# Mutating a nanobody against UPF0102 protein DealDRAFT_1984

The target is the UPF0102 protein DealDRAFT_1984, from Bacillota.

Target sequence: MKTLGQKGEELAVDHLRRAGYLILARNWRCERGEIDIVAKAGNILVFVEVKTRRSSRLGTPQEAVDFRKQEKLRHLAYRFINATGITAAEYRFDVAAVNAKNNTVTIIKNAF

Starting nanobody, numbered sequentially: EVQLVESGGGLVQAGGSLRLSCVASGIEVSKTVIAWYRQPPGNERDWVATIYGKEALYADSVKGRFTVSRDNAKNTLYLQMNSLEPEDTATYYCWDFRSDIWGQGTLVTVSS

Backbone model:
């Protein structure tokens, strides 16, 4: 049985593919944490955080990633680049906001 | 000019094995990042694996069954596919991250 997070990630991946993102890695791990999705969008290496909710009872705007998670993701991206040697002219952090109730995905580019 | 040519596809029974080749020109496989993708009939291209340096990242659906390797003398990448199942039926492509060039693909059909 898929968890809410697993369902959300699959929805995000499908949406990203249709939006022209080319995936290089999923669930990339090191001892300090995990990056949900690493992809190429045009000439940009993009690190995507997937945020999934089952309900938007009040239409919550809380797709934002808190500051500590943002800093952790920047550190993880640095580790990814160093570990793999995969580099690009530009780097970007996107959020894939997933509503699992209605299976919708919104990509927030340059989220941080 | 970067060119990638896949070969080695064919018909194989479930549980069988097959090795695909991706012959590169215009780049050195030892110095590049190449991903394997597959496109099941009637579906979009799905990420399979990314090779960088001497290491690789794999999609969860193929971990433990597929292995990427390279032969630098022949400027060739390989995808060793074991324990094949009908859902592995697809056209398999290699893709160069930096040049954004795709091969023409090689068809793998796994019969039950």
């Amino acid at each position: 049985m898929k968890t809410l997070g697993q369902k959300g990630e699959e929805l995000a991946v499908d949406h990203l593919r249709r939006a022209g993102y080319l995936i290089l890695a999923r669930n990339w791990r090191c001892e300090r944490g995990e990056i949900d999705i690493v992809a190429k969008a045009g000439n940009i290496l993009v690190f995507v955080e997937v945020k999934t909710r089952r309900s938007s009872r009040l239409g919550t705007p809380q797709e934002a990633v808190d500051f500590r998670k943002q800093e952790k993701l920047r550190h993880l991206a640095y580790r990814f680049i160093n570990a793999t040697g995969i580099t690009a002219a530009e780097y970007r952090f996107d959020v894939a906001a997933v509503n699992a109730k209605n299976n919708t995905v919104t990509i927030i580019k340059n989220a941080f | 000019e970067v060119q990638l040519v896949e070969s080695g596809g064919g018909l194989v029974q479930a549980g069988g094995s097959l090795r695909l080749s991706c012959v590169a020109s215009g780049i050195e496989v030892s110095k590049t990042v190449i991903a394997w993708y597959r496109q099941p009939p009637g579906n979009e291209r799905d990420w399979v694996a990314t090779i960088y340096g001497k290491e690789a990242l794999y999609a969860d659906s193929v971990k433990g069954r597929f292995t990427v390797s390279r032969d630098n003398a022949k400027n060739t990448l390989y995808l060793q596919m074991n324990s094949l199942e009908p859902e592995d039926t697809a056209t398999y492509y290699c893709w160069d991250f930096r040049s954004d060039i795709w091969g023409q693909g090689t068809l793998v059909t796994v019969s039950s």

Every structure and binding outcome here comes from prediction rather than experiment.

## Round 1: Tyr52Glu and Asp100Arg

What do Tyr52Glu and Asp100Arg do to target engagement?

Result: Probably much weaker engagement. In the starting design, Tyr52 in CDR2 rests against target Thr84, while Asp100 in CDR3 grazes target Leu22 and Lys40. The variant cannot be placed reliably. Losing the ring, or bringing positive charge near Lys40, could be responsible. The starting sequence remains the working design.

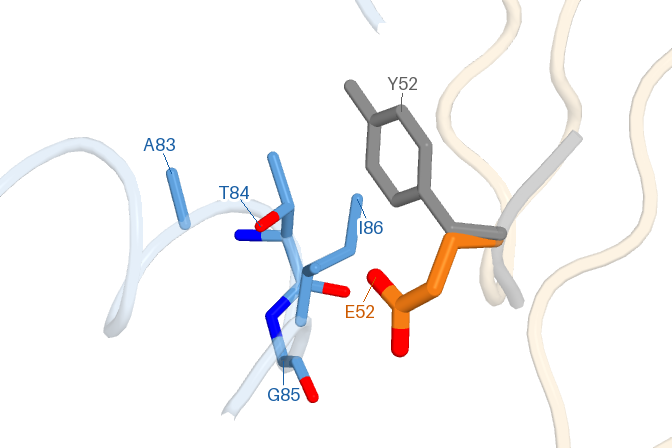
Tyr52Glu overlaid on the earlier pose near target Thr84 and Ile86, with the old side chain gray, the new one orange and target residues blue. The close-ups each come from a single predicted structure, whose polar contacts are dashed; a bond that most other predictions lack is treated as absent in the text.

## Round 2: Thr50Val and Phe97Ile

Would Thr50Val with Phe97Ile disrupt binding?

Result: Yes, predicted binding is badly disrupted. Thr50 in CDR2 hydrogen-bonds to the backbone of target Leu24, and Phe97 in CDR3 lies against target Leu24, Lys40, Leu45 and Ile86. No dependable pose emerges. Valine has threonine's shape without its hydroxyl, so a lost hydrogen bond is plausible. Both mutations are dropped.

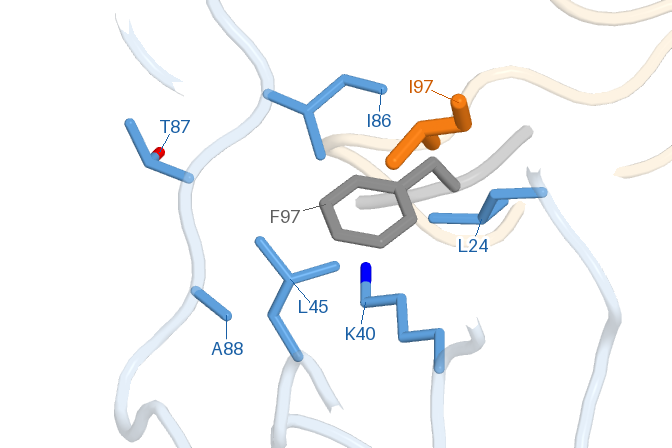
Phe97Ile beside target Leu24, Lys40, Leu45 and Ile86.

## Round 3: Leu57Tyr and Asp100Tyr

Is the Leu57Tyr, Asp100Tyr variant expected to bind better or worse than the working design?

Result: Far worse, by prediction. Leu57 in CDR2 leans on target Trp28, and Asp100 lies at the interface's edge. Two bulky rings may be hard to accommodate, but the variant's position is too uncertain to tell. Neither is kept.

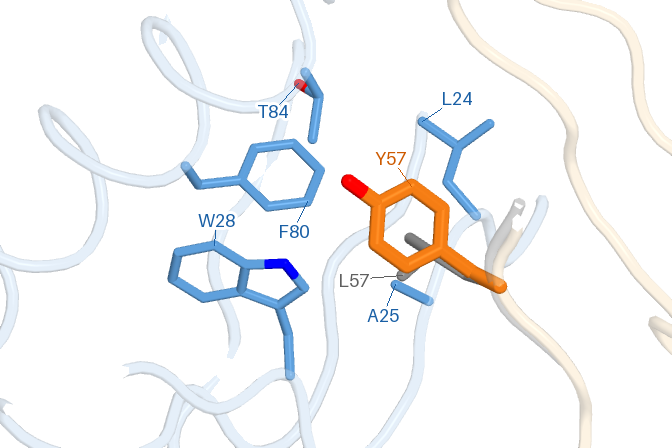
Leu57Tyr overlaid on the earlier pose near target Trp28.

## Round 4: Leu57His and Phe97Val

Is the Leu57His, Phe97Val variant a stronger binder than the working design?

Result: Yes, it is predicted to be stronger. Both positions actually lose contact: His57 only brushes target Trp28, and Val97 keeps target Leu24 and Ile86 but gives up Leu45 and Lys40, including a backbone hydrogen bond.

The gains lie elsewhere. Binder Val33 reaches target Thr84, while binder Tyr52 hydrogen-bonds to target Trp28 and meets Ala83. The changed side chains may let the nanobody settle differently. Both mutations enter the working design.

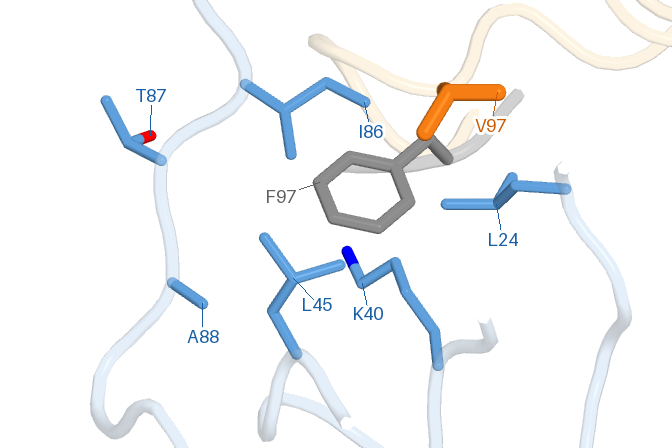
Phe97Val beside target Leu24, Lys40, Leu45 and Ile86.

## Round 5: His57Phe and Trp95Phe

What is the net effect of His57Phe and Trp95Phe?

Result: A large predicted loss in binding, with no trustworthy pose. His57 makes little contact, but Trp95 in CDR3 spans target Leu22, Leu24 and Lys40. A smaller ring may cover that patch poorly, although the mutation at 57 could also contribute. Both are discarded.

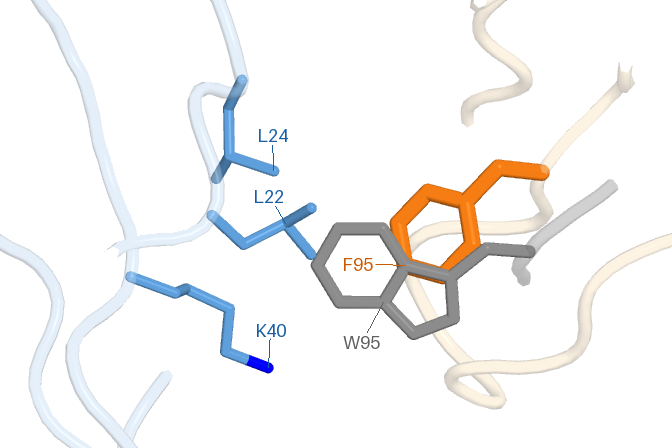
Trp95Phe beside target Leu22, Leu24 and Lys40.

## Round 6: Thr50Ser and Tyr52Gly

If we make Thr50Ser and Tyr52Gly, do we lose affinity?

Result: Yes, predicted affinity falls sharply. Serine keeps a hydroxyl that could bond to the backbone of target Leu24, but lacks threonine's shape-restricting methyl group. Glycine removes the ring that touches target Trp28, Ala83 and Thr84. Without a reliable pose, either could be at fault. The working design stays.

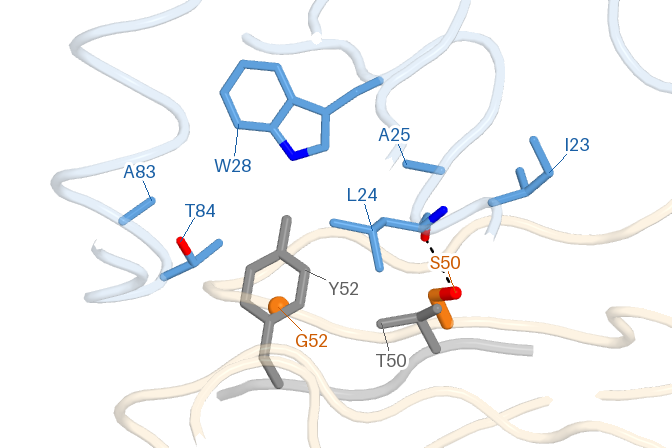
Thr50Ser and Tyr52Gly near target Leu24, Trp28, Ala83 and Thr84.

## Round 7: Val33Pro, Val97Ile and Arg98Asn

How does engagement respond to Val33Pro, Val97Ile and Arg98Asn?

Result: It probably strengthens. Pro33 in CDR1 keeps target Ile86 but lets go of Thr84. Ile97 retains target Leu24 and Ile86 and restores the backbone hydrogen bond to Lys40. In CDR3, Arg98 hydrogen-bonded to the backbone of target Gly85; Asn98 keeps that bond and contact with Ile86, and adds bonds to Thr87. Its short amide, both donor and acceptor, seems suited to this loop.

Binder Trp47 and His57 also gain hydrogen bonds to the backbone of target Leu24 and Arg26, respectively. All three mutations are carried forward, sharing the credit.

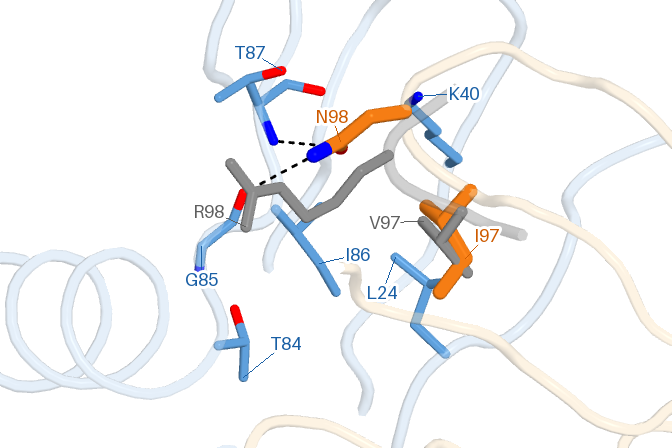
Val97Ile and Arg98Asn beside target Leu24, Lys40, Gly85, Ile86 and Thr87.

## Round 8: Tyr52Gly and Ala56Ile

Would Tyr52Gly with Ala56Ile disrupt binding?

Result: No, predicted binding improves. Gly52 gives up tyrosine's hydrogen bond to target Trp28 and only skims Ala83 and Thr84, but its neighbours step in. Binder Gly53 forms a backbone-to-backbone hydrogen bond with target Thr84, binder Glu55 bonds to target Trp28, and binder Pro33 meets target Gly85. The bonds that Trp47 and His57 just gained are lost.

Removing the ring may let CDR2 approach more closely. Position 56 makes no lasting contact before or after, so its role is unexplained. Tyr52Gly fared differently in round 6, with another partner mutation and background. Both mutations join the working design.

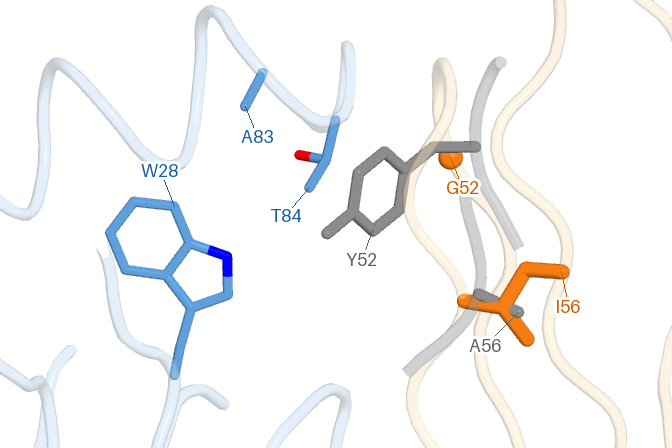
Tyr52Gly and Ala56Ile near target Trp28, Ala83 and Thr84.

## Round 9: Thr50Phe, Lys54Asp and Asn98Tyr

How does the Thr50Phe, Lys54Asp, Asn98Tyr variant compare with the working design?

Result: Its modelled binding is much weaker, with no convincing pose. Rings replace two small hydrogen-bonding residues, Thr50 at target Leu24 and Asn98 at target Gly85 and Thr87. That seems likelier to matter than reversing the charge of Lys54 in CDR2, which hardly reaches target Ala83. None is kept.

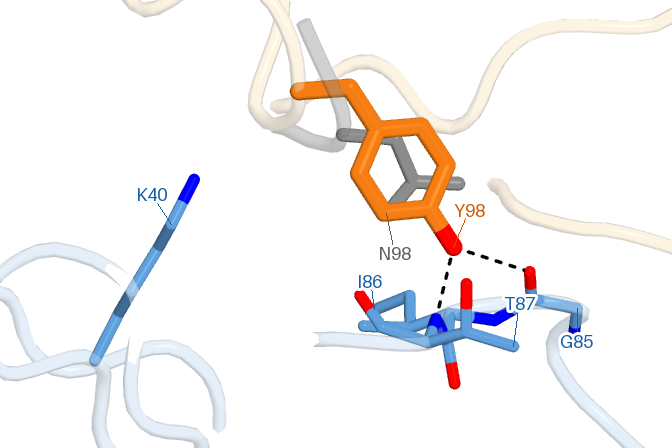
Asn98Tyr beside target Gly85, Ile86 and Thr87.

## Round 10: Pro33Arg, His57Tyr and Asn98Ser

Do Pro33Arg, His57Tyr and Asn98Ser give a stronger binder?

Result: No, a far weaker one is predicted, and its placement is uncertain. Arginine puts a long, charged chain where Pro33 fits against target Gly85 and Ile86. Tyrosine enlarges the ring now resting on target Trp28, and serine may be too short to reproduce Asn98's bonds. The working design is unchanged.

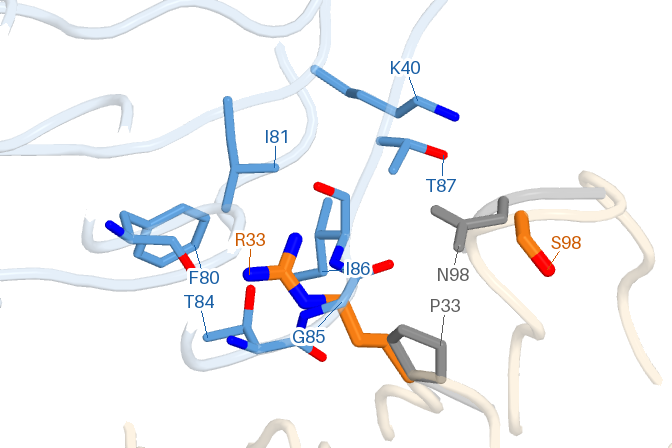
Pro33Arg and Asn98Ser overlaid on the earlier pose near target Gly85, Ile86 and Thr87.

## Round 11: Gly52Asp and His57Phe

On balance, what do Gly52Asp and His57Phe do to binding?

Result: They bring a steep computed loss, leaving no credible pose. Aspartate adds charge where Gly52 passes target Ala83 and Thr84, and phenylalanine removes histidine's polar nitrogens beside target Trp28. Either might unsettle CDR2. Both are dropped.

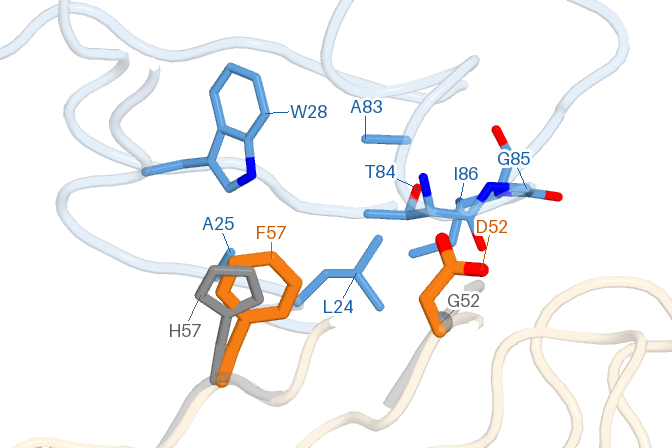
Gly52Asp and His57Phe overlaid on the earlier pose near target Trp28, Ala83 and Thr84.

## Round 12: Thr50Tyr and Asn98Val

Do Thr50Tyr and Asn98Val cost affinity?

Result: Yes, predicted affinity drops greatly. Tyr50 touches target Leu24, Thr84 and Ile86 but loses the hydrogen bond to Leu24's backbone. Val98 keeps target Ile86 but loses the bonds to Gly85 and Thr87. Binder His57 regains its bond to target Arg26, while binder Trp47 leaves target Ala25. The added packing apparently cannot replace the lost hydrogen bonds. Neither mutation is kept.

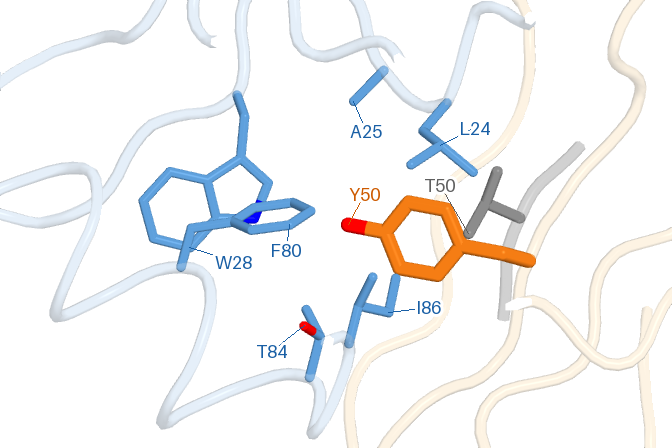
Thr50Tyr among target Leu24, Thr84 and Ile86.

## Round 13: Pro33Ala and Gly52Phe

What happens to engagement with Pro33Ala and Gly52Phe?

Result: It is probably far weaker. Ala33 keeps target Ile86 but loses Gly85. Phe52 gains contact with target Trp28 and Thr84, yet binder Gly53 loses its bond to Thr84 and binder Glu55 no longer lies against Trp28. Binder Asp60 also comes near the like-charged target Glu10. The ring may be displacing CDR2. The working design stands.

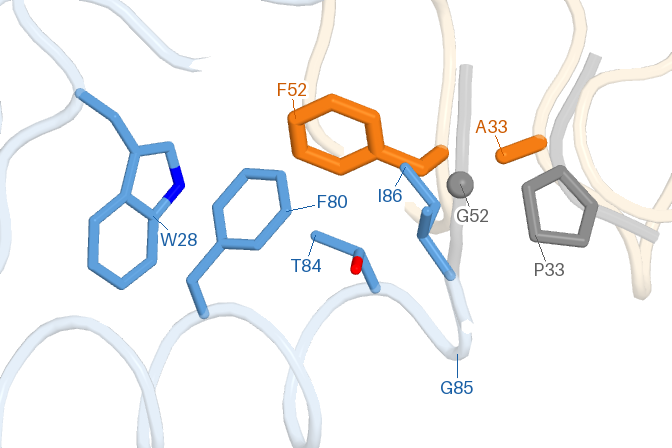
Pro33Ala and Gly52Phe near target Trp28, Thr84, Gly85 and Ile86.

## Round 14: Ile97Ala and Asn98Asp

Would Ile97Ala with Asn98Asp disrupt binding?

Result: Yes, severely, in a prediction that settles on no clear pose. Alanine is probably too small to bridge target Leu24 and Ile86. Aspartate resembles asparagine, but its side chain cannot donate a hydrogen bond to the target's Gly85–Thr87 loop. Both are discarded.

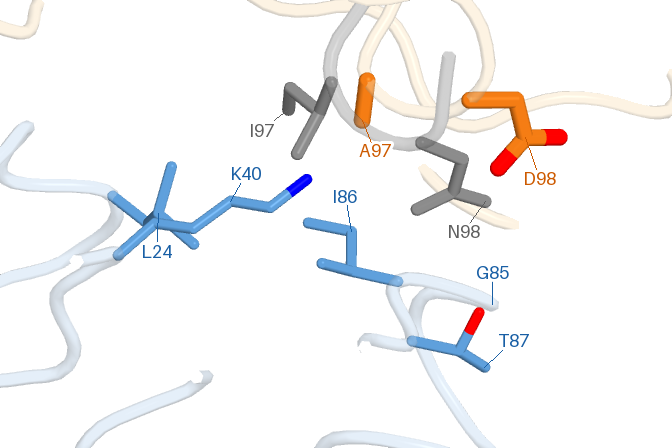
Ile97Ala and Asn98Asp beside target Leu24, Gly85, Ile86 and Thr87.

## Round 15: Ile97Ala and Asn98Ala

Does the Ile97Ala, Asn98Ala variant bind better or worse than the working design?

Result: Predicted binding is far worse, again without a firm pose. Two alanines remove both the bulk against target Leu24 and Ile86 and the amide facing Gly85 and Thr87. Aspartate's charge is therefore not needed to explain round 14. Neither mutation is kept.

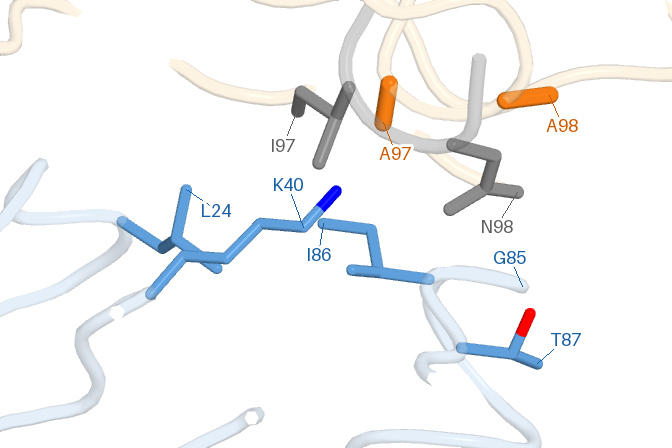
Ile97Ala and Asn98Ala beside target Leu24, Gly85, Ile86 and Thr87.

## Round 16: Pro33Val, Lys54Gly and Asn98Tyr

Is the Pro33Val, Lys54Gly, Asn98Tyr variant stronger?

Result: No, it is expected to be much weaker, and cannot be positioned confidently. Valine served at 33 earlier, and Lys54 has little contact with target Ala83 to lose. Suspicion falls on replacing Asn98's amide at target Gly85 and Thr87, though that change is not isolated. All three are dropped.

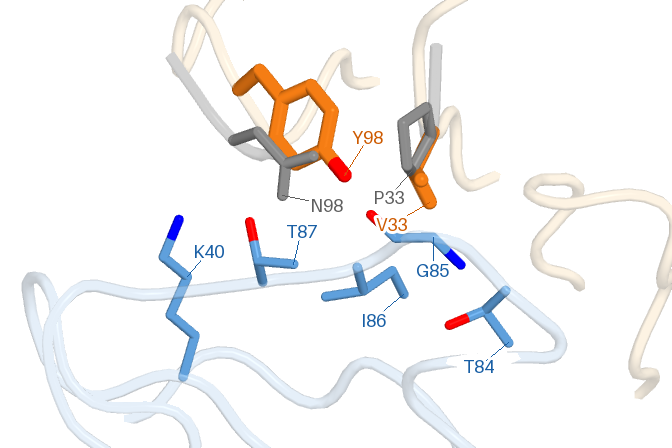
Pro33Val and Asn98Tyr near target Gly85, Ile86 and Thr87.

## Round 17: Gly52Tyr, Ile97Val and Asn98Tyr

What is the overall effect of Gly52Tyr, Ile97Val and Asn98Tyr?

Result: A large predicted loss, with the pose unresolved. Tyr52 near target Thr84 and Val97 against target Leu24 coexisted in an earlier working design. That points again to Tyr98 at the target's Gly85–Thr87 loop, although the background has since changed. The working design stays.

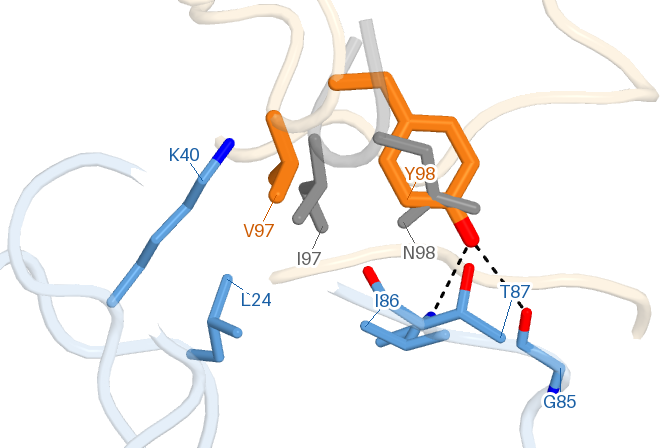
Ile97Val and Asn98Tyr beside target Leu24, Gly85, Ile86 and Thr87.

## Round 18: Gly52Asn and Ile97Tyr

If we make Gly52Asn and Ile97Tyr, is affinity lost?

Result: Yes, computed affinity falls heavily, and no reliable pose is found. Asparagine may crowd CDR2 near target Thr84, while tyrosine brings a hydroxyl into the nonpolar site formed by target Leu24 and Ile86. Neither is kept.

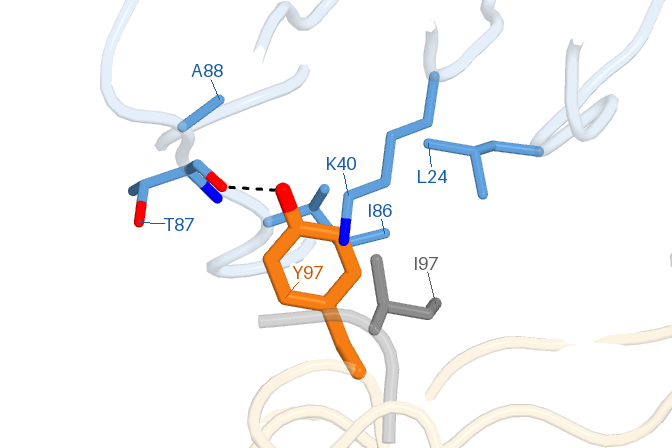
Ile97Tyr beside target Leu24, Lys40 and Ile86.

## What this target wants from a binder

The best design overall comes from round 8 and carries Val33Pro, Tyr52Gly, Ala56Ile, Leu57His, Phe97Ile and Arg98Asn. It is predicted to bind far better than the starting nanobody, with a confidently modelled interface.

Final sequence: EVQLVESGGGLVQAGGSLRLSCVASGIEVSKTPIAWYRQPPGNERDWVATIGGKEIHYADSVKGRFTVSRDNAKNTLYLQMNSLEPEDTATYYCWDINSDIWGQGTLVTVSS

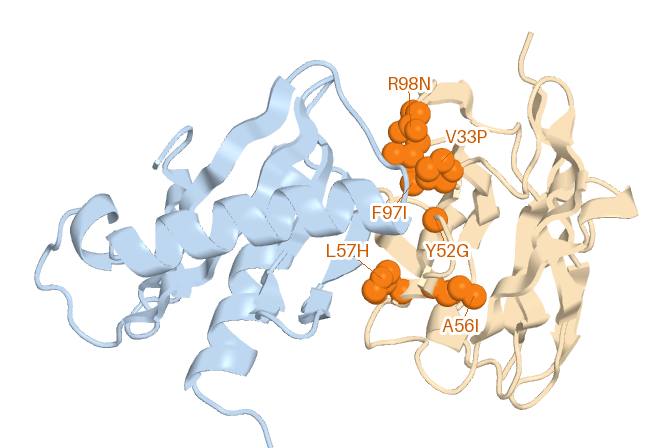
The final complex, with the target pale blue, the binder pale orange and side chains that differ from the start as orange spheres.

The predictions favor nonpolar cover for the target's strand residues and Ile86. Binder Trp95 spans target Leu22, Leu24 and Lys40, Ile97 bridges target Leu24 and Ile86, and Pro33 meets target Gly85 and Ile86. The framework, never mutated here, contributes too: Trp47 lies along target Ile23 to Arg26, Tyr37 and Trp102 touch target Leu22, and Asp46 forms a salt bridge with target Arg17.

They also favor hydrogen bonds to the target's backbone, from binder Tyr37 to Ile23, Thr50 to Leu24, Gly53 to Thr84, and Asn98 to Gly85 and Thr87. In CDR2, glycine at 52 appears to leave room for Glu55 to join His57 at target Trp28.

The predictions disfavor replacing Thr50 or Asn98, shrinking Trp95, restoring a side chain at 52 in the final design, and using phenylalanine or tyrosine at 57 or alanine or tyrosine at 97. Because every round combines mutations, these are patterns across variants rather than isolated effects.